# Fitting a helical minibinder to the acetolactate synthase small subunit

A protein surface that mixes oily side chains, charges and exposed backbone poses a chemical problem: a binder must displace water, match the shape beneath and compensate for the polar groups it buries. Here that surface was formed by helices, strands and loops of the acetolactate synthase small subunit from Bacillota, and the binder was a helical protein of 92 residues.

Target sequence: MNRAVLSLLVSNHFGVLTRVTNLFSQRGFNIASLAVGETENENYSRITITTSGDAASVNQIKLQLDKLEDVKIVQEIPDEQLFIREVMLVKVAPRPAQMEAFEKCVEDFNGRTQIIEDGCCIVEMTDTPASVNYFLEELREYHIKEISRTGGAALQLSTETVY

Starting binder: GELERIIAGFQRQYAEVSRELNRIQVNGATAAEIQALVEEILELQRAIVAVGEETGSRTLFFIVMPLLAILVAALNLLDEGEERERRERQHQ

This is the structural model for those sequences.
Amino acid sequence: MNRAVLSLLVSNHFGVLTRVTNLFSQRGFNIASLAVGETENENYSRITITTSGDAASVNQIKLQLDKLEDVKIVQEIPDEQLFIREVMLVKVAPRPAQMEAFEKCVEDFNGRTQIIEDGCCIVEMTDTPASVNYFLEELREYHIKEISRTGGAALQLSTETVY
Amino acid sequence: GELERIIAGFQRQYAEVSRELNRIQVNGATAAEIQALVEEILELQRAIVAVGEETGSRTLFFIVMPLLAILVAALNLLDEGEERERRERQHQ
């Protein structure tokens, strides 16, 4: 399964939202996740897109995004220069008999736990999307109640700044 | 003021679509139910953008930007639901 990570720098104008939304809704892109946030420059936001398509598919997405007004930069981050992290929060209610195994599972994945009450907690994991996906699969036997995921935020491992 | 009340209303609608997405992620849903969520998300985005363009509100801009992530997640769930329902029909 091919994955590519695109980092978009967009102007903070409402028009960009309409244009990006129309593209994603009408083109049927294979976008696995999207994370968006403010940048160090108040005029720009960063959108991080993880795709699951082949190289031709990724190139088409890049070309279409690059044509949109207010999309200033579209950058594919090479795998060897990719730094990506996602936060996942999972509300779980393990059975009492499962508690020791559950606690070991969370520890093995370096997760953190916030207790809500006896038998119910929120587990946090911050790692690559792939590691987060794997951890989530390990959690499925523990009665998952809610999932909240941010999508991956990424930067290129390079001393250059993308403006 | 009136804008603050409108913003609070949009924040509540954002929370509602976010909760519905989570409910579907955990419990599943039919493709038709997921499509209805996608339409709700798009309608909310249009409403926020319309008010945002009229007012220039930075707060509205940063409410609606994360809605893109919710939309993409809902579209992925829709694709999965449609594929699942197609496969079920083929095996019946």
């Amino acid at each position: 399964m091919n994955r590519a990570v695109l980092s978009l720098l967009v102007s903070n104008h409402f028009g960009v939202l309409t244009r990006v939304t129309n593209l994603f809704s009408q083109r049927g892109f294979n976008i696995a996740s999207l994370a968006v946030g403010e940048t160090e420059n108040e005029n720009y936001s960063r959108i991080t897109i993880t795709t699951s398509g082949d190289a031709a598919s990724v190139n088409q997405i890049k070309l279409q995004l690059d044509k949109l007004e207010d999309v200033k930069i579209v950058q594919e981050i090479p795998d060897e220069q990719l730094f990506i992290r996602e936060v996942m929060l999972v509300k779980v209610a393990p059975r009492p008999a499962q508690m020791e195994a559950f606690e070991k599972c969370v520890e093995d994945f370096n997760g953190r736990t916030q207790i809500i009450e006896d038998g119910c907690c929120i587990v946090e994991m911050t790692d690559t999307p792939a590691s987060v996906n794997y951890f989530l699969e390990e959690l499925r036997e523990y009665h998952i109640k809610e999932i909240s995921r941010t999508g991956g935020a990424a930067l290129q491992l390079s001393t250059e700044t993308v403006y | 003021g009136e804008l603050e009340r409108i913003i609070a209303g949009f924040q509540r609608q954002y929370a509602e679509v976010s909760r519905e997405l989570n409910r579907i992620q955990v419990n599943g849903a039919t493709a038709a139910e997921i499509q209805a969520l996608v339409e709700e998300i798009l309608e909310l985005q249009r409403a926020i953008v319309a008010v945002g363009e009229e007012t220039g509100s930075r707060t509205l801009f940063f409410i609606v930007m994360p809605l893109l992530a919710i939309l993409v997640a809902a579209l992925n769930l829709l694709d999965e639901g449609e594929e699942r329902e197609r496969r079920e029909r083929q095996h019946q």

All structures and binding changes were computed, not measured. Each mutant was compared with its parent, the best design up to that point.

## G52S

Binder Gly52, in helix 2, only grazed target Phe14. G52S was a large predicted loss for binding, and the parent was kept. The mutant could not be placed reliably on the target, possibly because even a small side chain crowded Phe14.

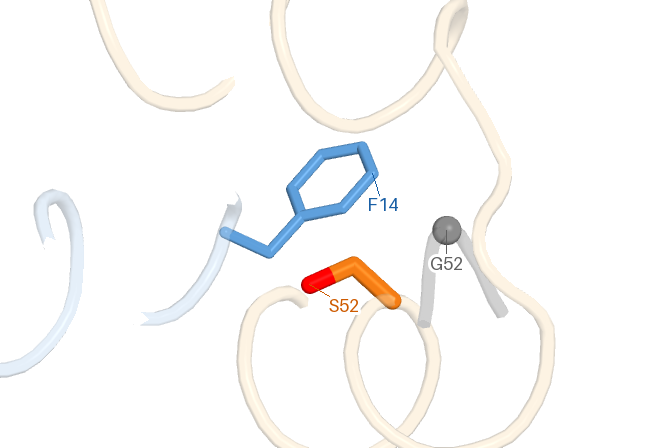
G52S beside target Phe14, with the old residue in gray, the new in orange and the target's residues in blue. These views use one predicted model apiece and draw its polar contacts as dashes; the text counts only contacts that most of the models share.

## M65L

Binder Met65, in helix 3, lay against target Leu17, Val36 and Ile47. With M65L, predicted binding moved upward, and this mutant became the parent. Leu65 retained Leu17 and Val36, while contacts shifted elsewhere: binder Val26 reached target Ile144, for example, and binder Leu68 left target Leu17. Leucine is less flexible than methionine and may have cost less to immobilize.

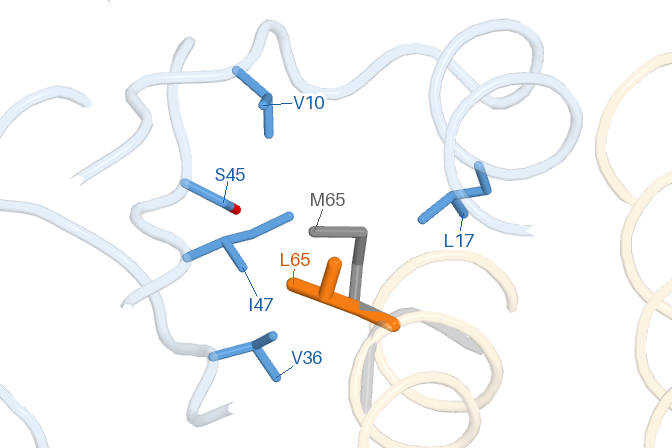
M65L among target Leu17, Val36 and Ile47.

## E53W and A69W

Binder Glu53, in helix 2, touched target Phe14, and binder Ala69, in helix 3, touched target Leu34. What the two tryptophans did to modelled binding was reduce it sharply, so neither was kept. No dependable bound structure emerged. Excess bulk was a plausible cause, but the pair did not reveal which position suffered.

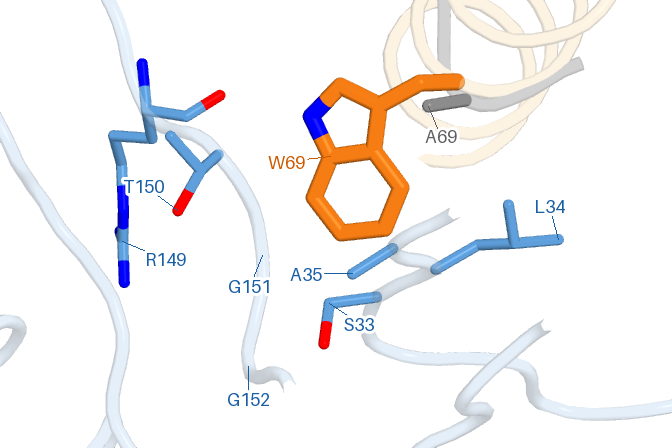
A69W laid onto the parent's pose, near target Leu34, Ala35 and Thr150.

## Q45I and I48K

In binder helix 2, Gln45 rested on target Thr21, and Ile48 brushed target Phe14. The double mutant was classed as neutral for predicted affinity and set aside. Ile45 still met Thr21 and Lys48 remained marginal, suggesting some chemical latitude at these positions.

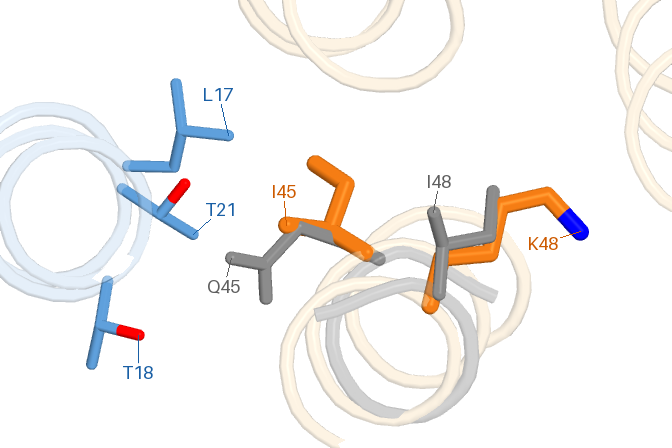
Q45I and I48K with target Leu17, Thr18 and Thr21.

## L71F

Binder Leu71, in helix 3, scarcely reached target Thr21 and Ser25. The computed effect of L71F on binding was favorable, and it was carried forward. Phe71 packed against both residues and target Phe24, while binder Leu75 and Leu78 gained contact with target Arg27. The broad ring probably covered a surface that leucine could not span.

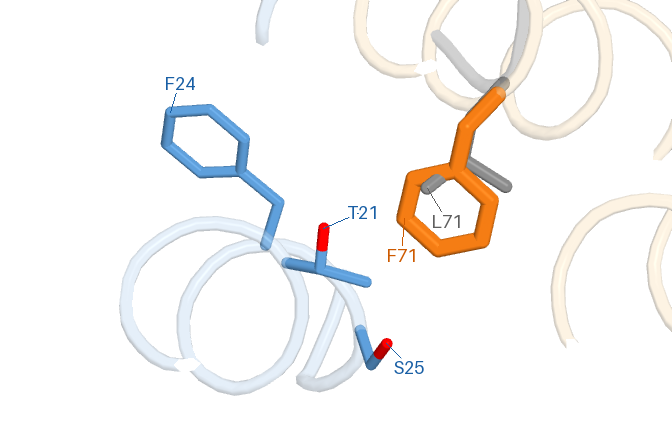
L71F beside target Thr21, Phe24 and Ser25.

## N22S and V64A

Binder Asn22, in helix 1, touched target Ile147, and binder Val64, in helix 3, met target Phe14 and Leu17. Together, N22S and V64A were a predicted gain for binding, and both entered the parent. Ser22 hydrogen-bonded to the Ile147 backbone. Ala64 hardly touched Leu17, but binder Val49 and Leu65 gained packing there. Smaller side chains may have allowed closer seating, although neither mutation could be credited alone.

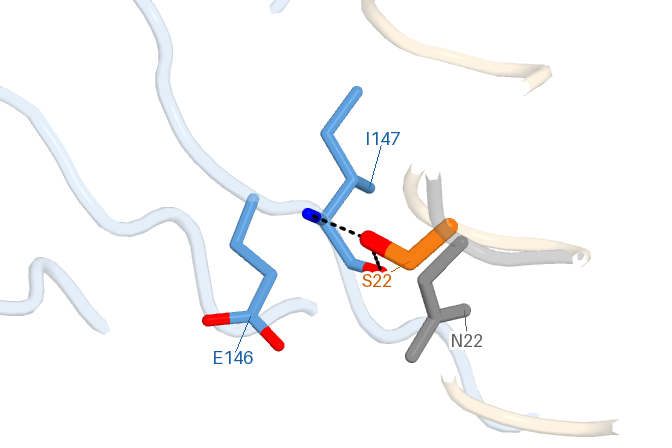
N22S beside target Glu146 and Ile147.

## E53L

Binder Glu53 lay against target Phe14. With E53L, predicted binding went steeply downward, and glutamate stayed. The mutant had no convincing placement, so contacts did not explain the result. An aromatic neighbor was evidently no guarantee that a hydrophobic replacement would suit.

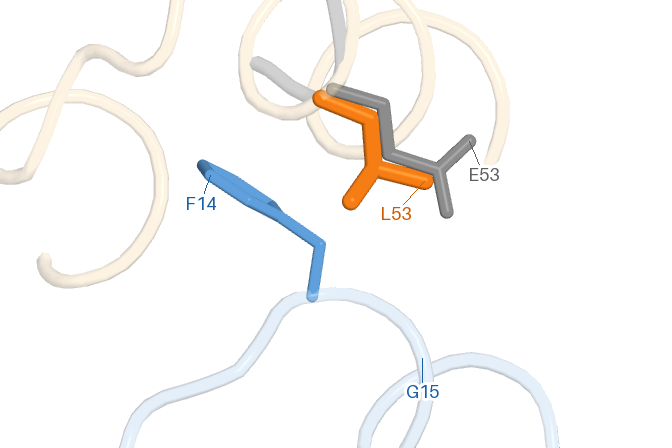
E53L laid onto the parent's pose, near target Phe14 and Gly15.

## L65K and D79Y

In binder helix 3, Leu65 contacted target Leu17 and Val36, and Asp79 formed a salt bridge with target Arg27. Relative to the parent, the pair greatly reduced modelled binding and was dropped. Lys65 kept Val36 and hydrogen-bonded to target Ser45 but left Leu17. Tyr79 only skimmed the target, and binder Leu75 and Leu78 lost Arg27. Placing a charge in an oily patch, breaking the salt bridge, or both could have been responsible.

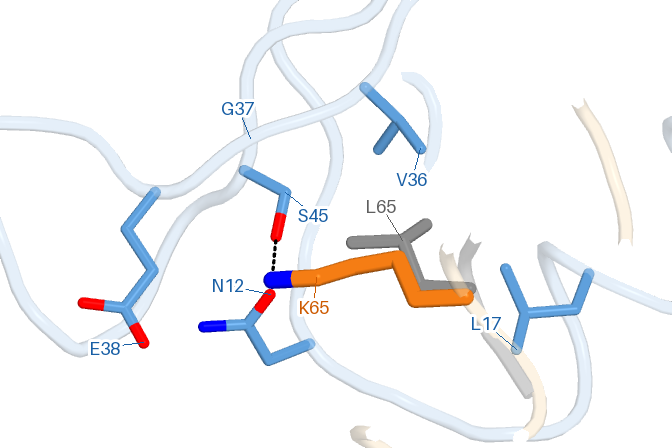
L65K among target Leu17, Val36, Glu38 and Ser45.

## Q25N

Binder Gln25, in helix 1, made glancing contact with target Ile147. Q25N was classed as affinity-neutral in the prediction and was not adopted. The shorter asparagine had no persistent partner, but there was probably little to lose.

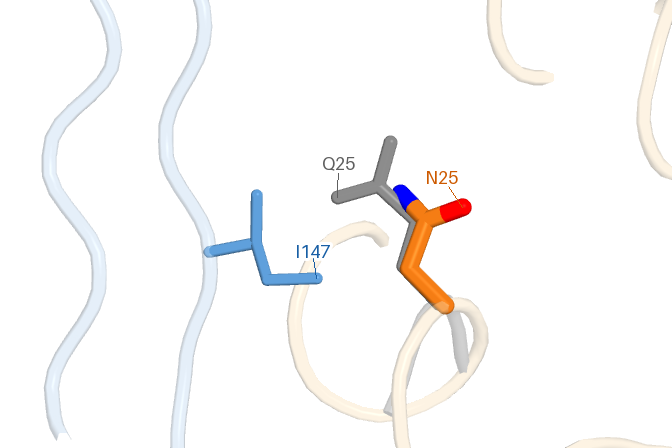
Q25N near target Ile147.

## F62Y and F71L

In binder helix 3, Phe62 leaned on target Glu38, and Phe71 covered target Thr21, Phe24 and Ser25. The pair's effect on predicted binding was detrimental, so the parent stood. Tyr62 kept Glu38 and added a hydrogen bond to target Asn12, whereas Leu71 made only faint contact. Since L71F alone had helped, its reversal was the likelier cause.

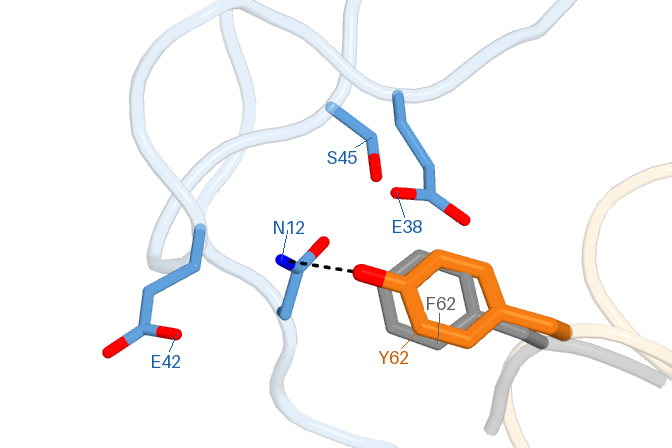
F62Y with target Asn12, Glu38, Glu42 and Ser45.

## L68N

Binder Leu68, in helix 3, nestled among target Val20, Thr21 and Leu34. L68N was a severe loss for computed binding and was discarded. No trustworthy complex was obtained. Asparagine's amide would presumably have shed water without finding adequate partners in this largely nonpolar patch.

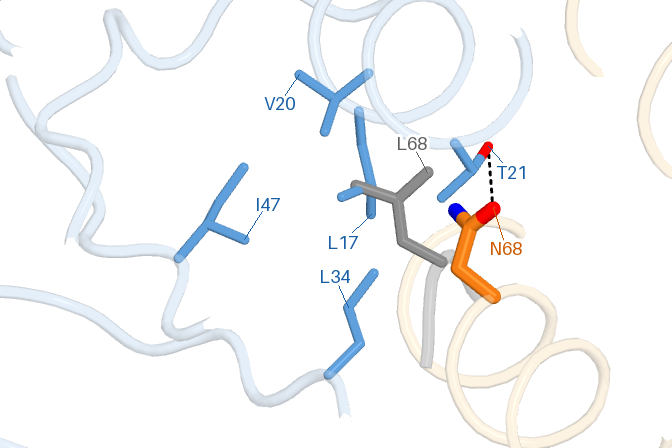
L68N among target Val20, Thr21 and Leu34.

## N76I

Binder Asn76, in helix 3, hydrogen-bonded to the backbone of target Ile31 and Ala32. With N76I, predicted binding moved in no clear direction, and asparagine stayed. Ile76 packed against the same residues, while binder Phe71 lost target Phe24 and binder Val72 lost Ile31. The new packing may have roughly offset the losses.

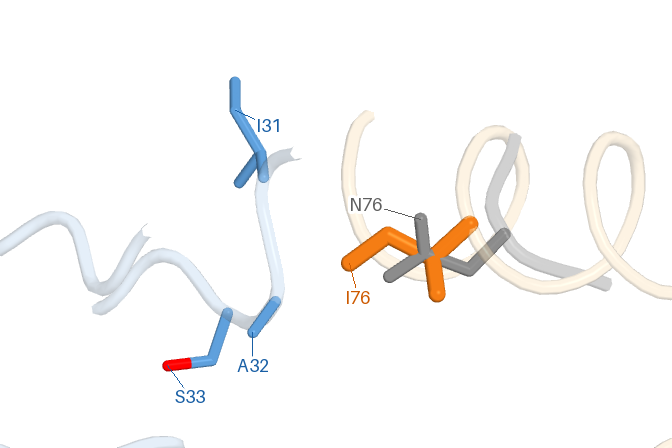
N76I beside target Ile31, Ala32 and Ser33.

## F71Q and L75H

Binder Phe71 covered target Thr21, Phe24 and Ser25, and Leu75, a helical turn along, touched target Arg27. What these mutations did to modelled binding was reduce it, and neither was retained. Gln71 hydrogen-bonded to Ser25 and the Thr21 backbone, His75 settled on Ser25, and binder Leu78 lost Arg27. The new hydrogen bonds apparently did not repay the lost packing, though the mutations' shares were unresolved.

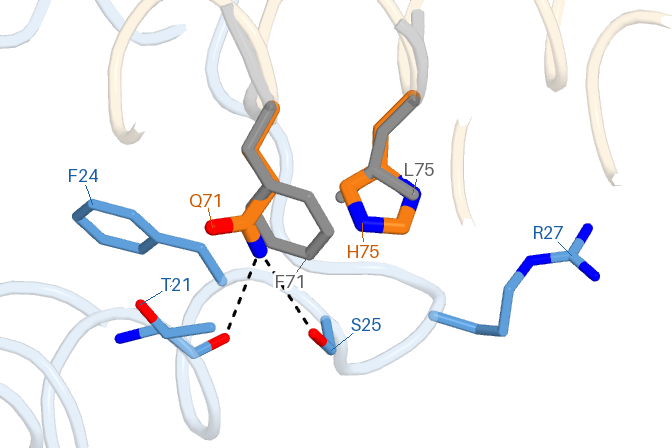
F71Q and L75H with target Thr21, Phe24, Ser25 and Arg27.

## A69V

Binder Ala69 sat against target Leu34. A69V was classed as neutral for predicted affinity, leaving the parent unchanged. Val69 also reached target Val36 and binder Leu65 gained target Ile47, but binder Val49 and Leu68 lost target Leu17 and Leu34, respectively. The added bulk seemed merely to redistribute packing.

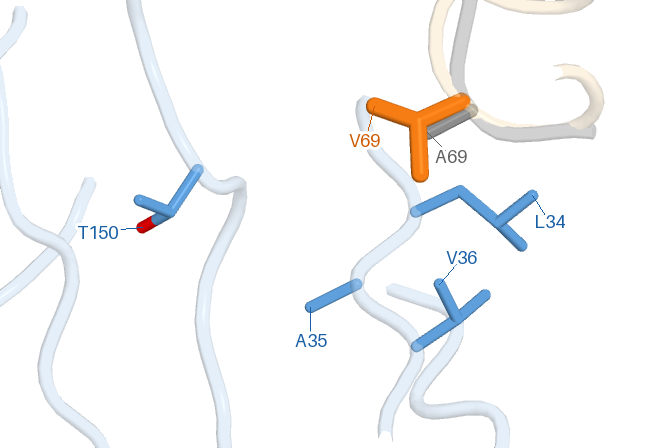
A69V near target Leu34, Ala35 and Val36.

## R58K

Binder Arg58, in helix 3, hydrogen-bonded to the backbone of target Glu42. The computed effect of R58K on binding was neutral, and arginine remained. Lys58 made no lasting target contact, suggesting that the hydrogen bond contributed little, at least while the positive charge was preserved.

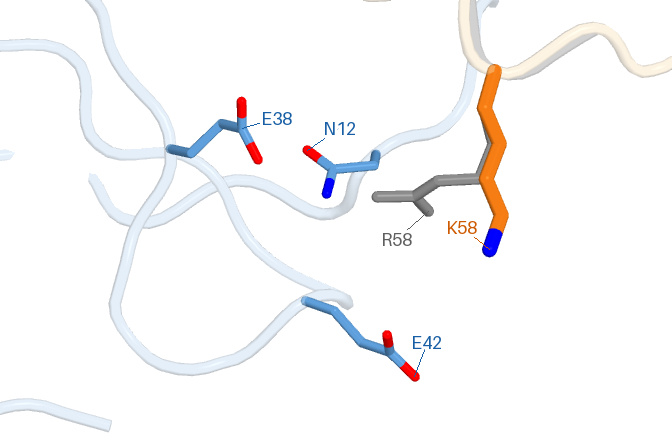
R58K near target Asn12, Glu38 and Glu42.

## Q45Y and E53Y

Binder Gln45 packed against and hydrogen-bonded to target Thr21, while binder Glu53 met target Phe14. The two tyrosines were a predicted loss for binding and were not kept. Both preserved those contacts, and Tyr45 added packing and a backbone hydrogen bond at target Leu17. However, binder Val49 lost Phe14, and binder Phe71 and Val72 lost target Phe24. One or both rings may have nudged the binder out of its seat.

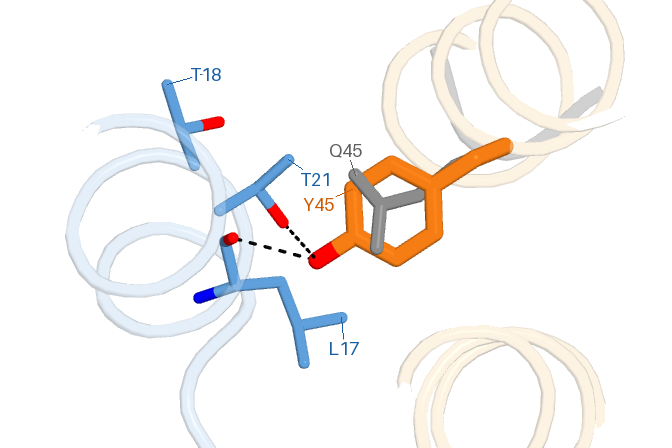
Q45Y beside target Leu17, Thr18 and Thr21.

## A64R

Binder Ala64 lightly touched target Leu17. With A64R, predicted binding turned sharply downward, and alanine stayed. No reliable bound arrangement was found, perhaps because a long, charged side chain could not be accommodated beside target Phe14 and Leu17.

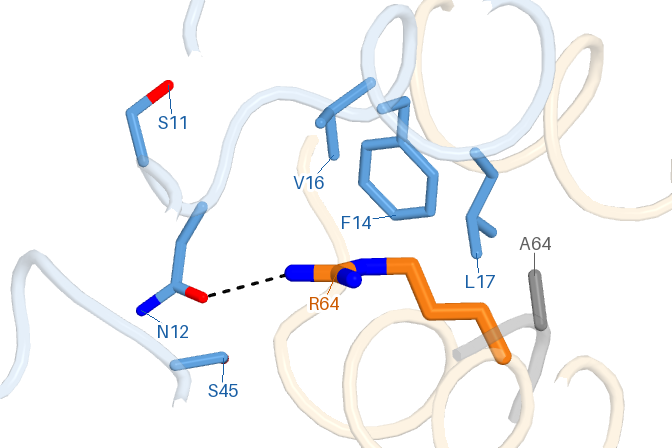
A64R near target Asn12, Phe14 and Leu17.

## The design with N22S, V64A, M65L and L71F

The best design carried these four mutations. It was predicted to bind far better than the start, with a confidently modelled interface.

Final binder: GELERIIAGFQRQYAEVSRELSRIQVNGATAAEIQALVEEILELQRAIVAVGEETGSRTLFFIALPLLAIFVAALNLLDEGEERERRERQHQ

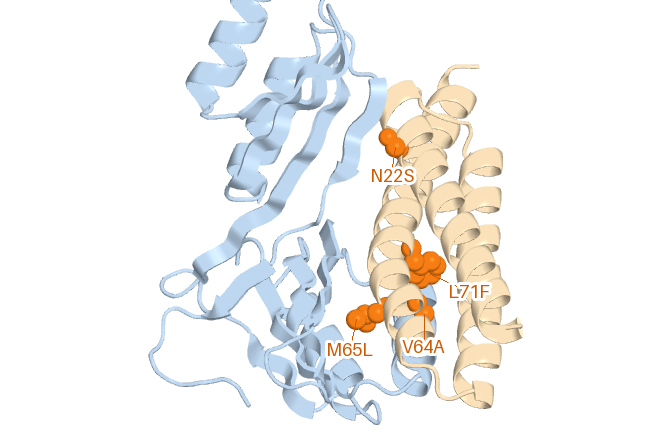
The final complex, with the target in pale blue, the binder in pale orange and side chains that differ from the start as orange spheres.

## What this target asked of a binder

The predictions favored a hydrophobic face on binder helix 3: leucine at 65 against target Leu17 and Val36, leucine at 68 against Val20, Thr21 and Leu34, and phenylalanine at 71 across Thr21, Phe24 and Ser25. Binder Val49, Leu60, Phe61 and Val72 extended the nonpolar contact but were never varied.

Around this core, binder Ser22 and Asn76 hydrogen-bonded to target backbone, and binder Asp79 and Glu82 paired with target Arg27. The salt bridges were not tested in isolation, and isoleucine served about equally at 76.

Near target Phe14 and Leu17, the predictions favored glycine at binder position 52, glutamate at 53 and a small residue at 64, where alanine was tested only alongside Ser22. They disfavored serine at 52, leucine at 53, arginine at 64 and the paired tryptophans at 53 and 69. Every mutant with a polar replacement at 65, 68 or 71 was also predicted to bind less well, even when it formed new hydrogen bonds.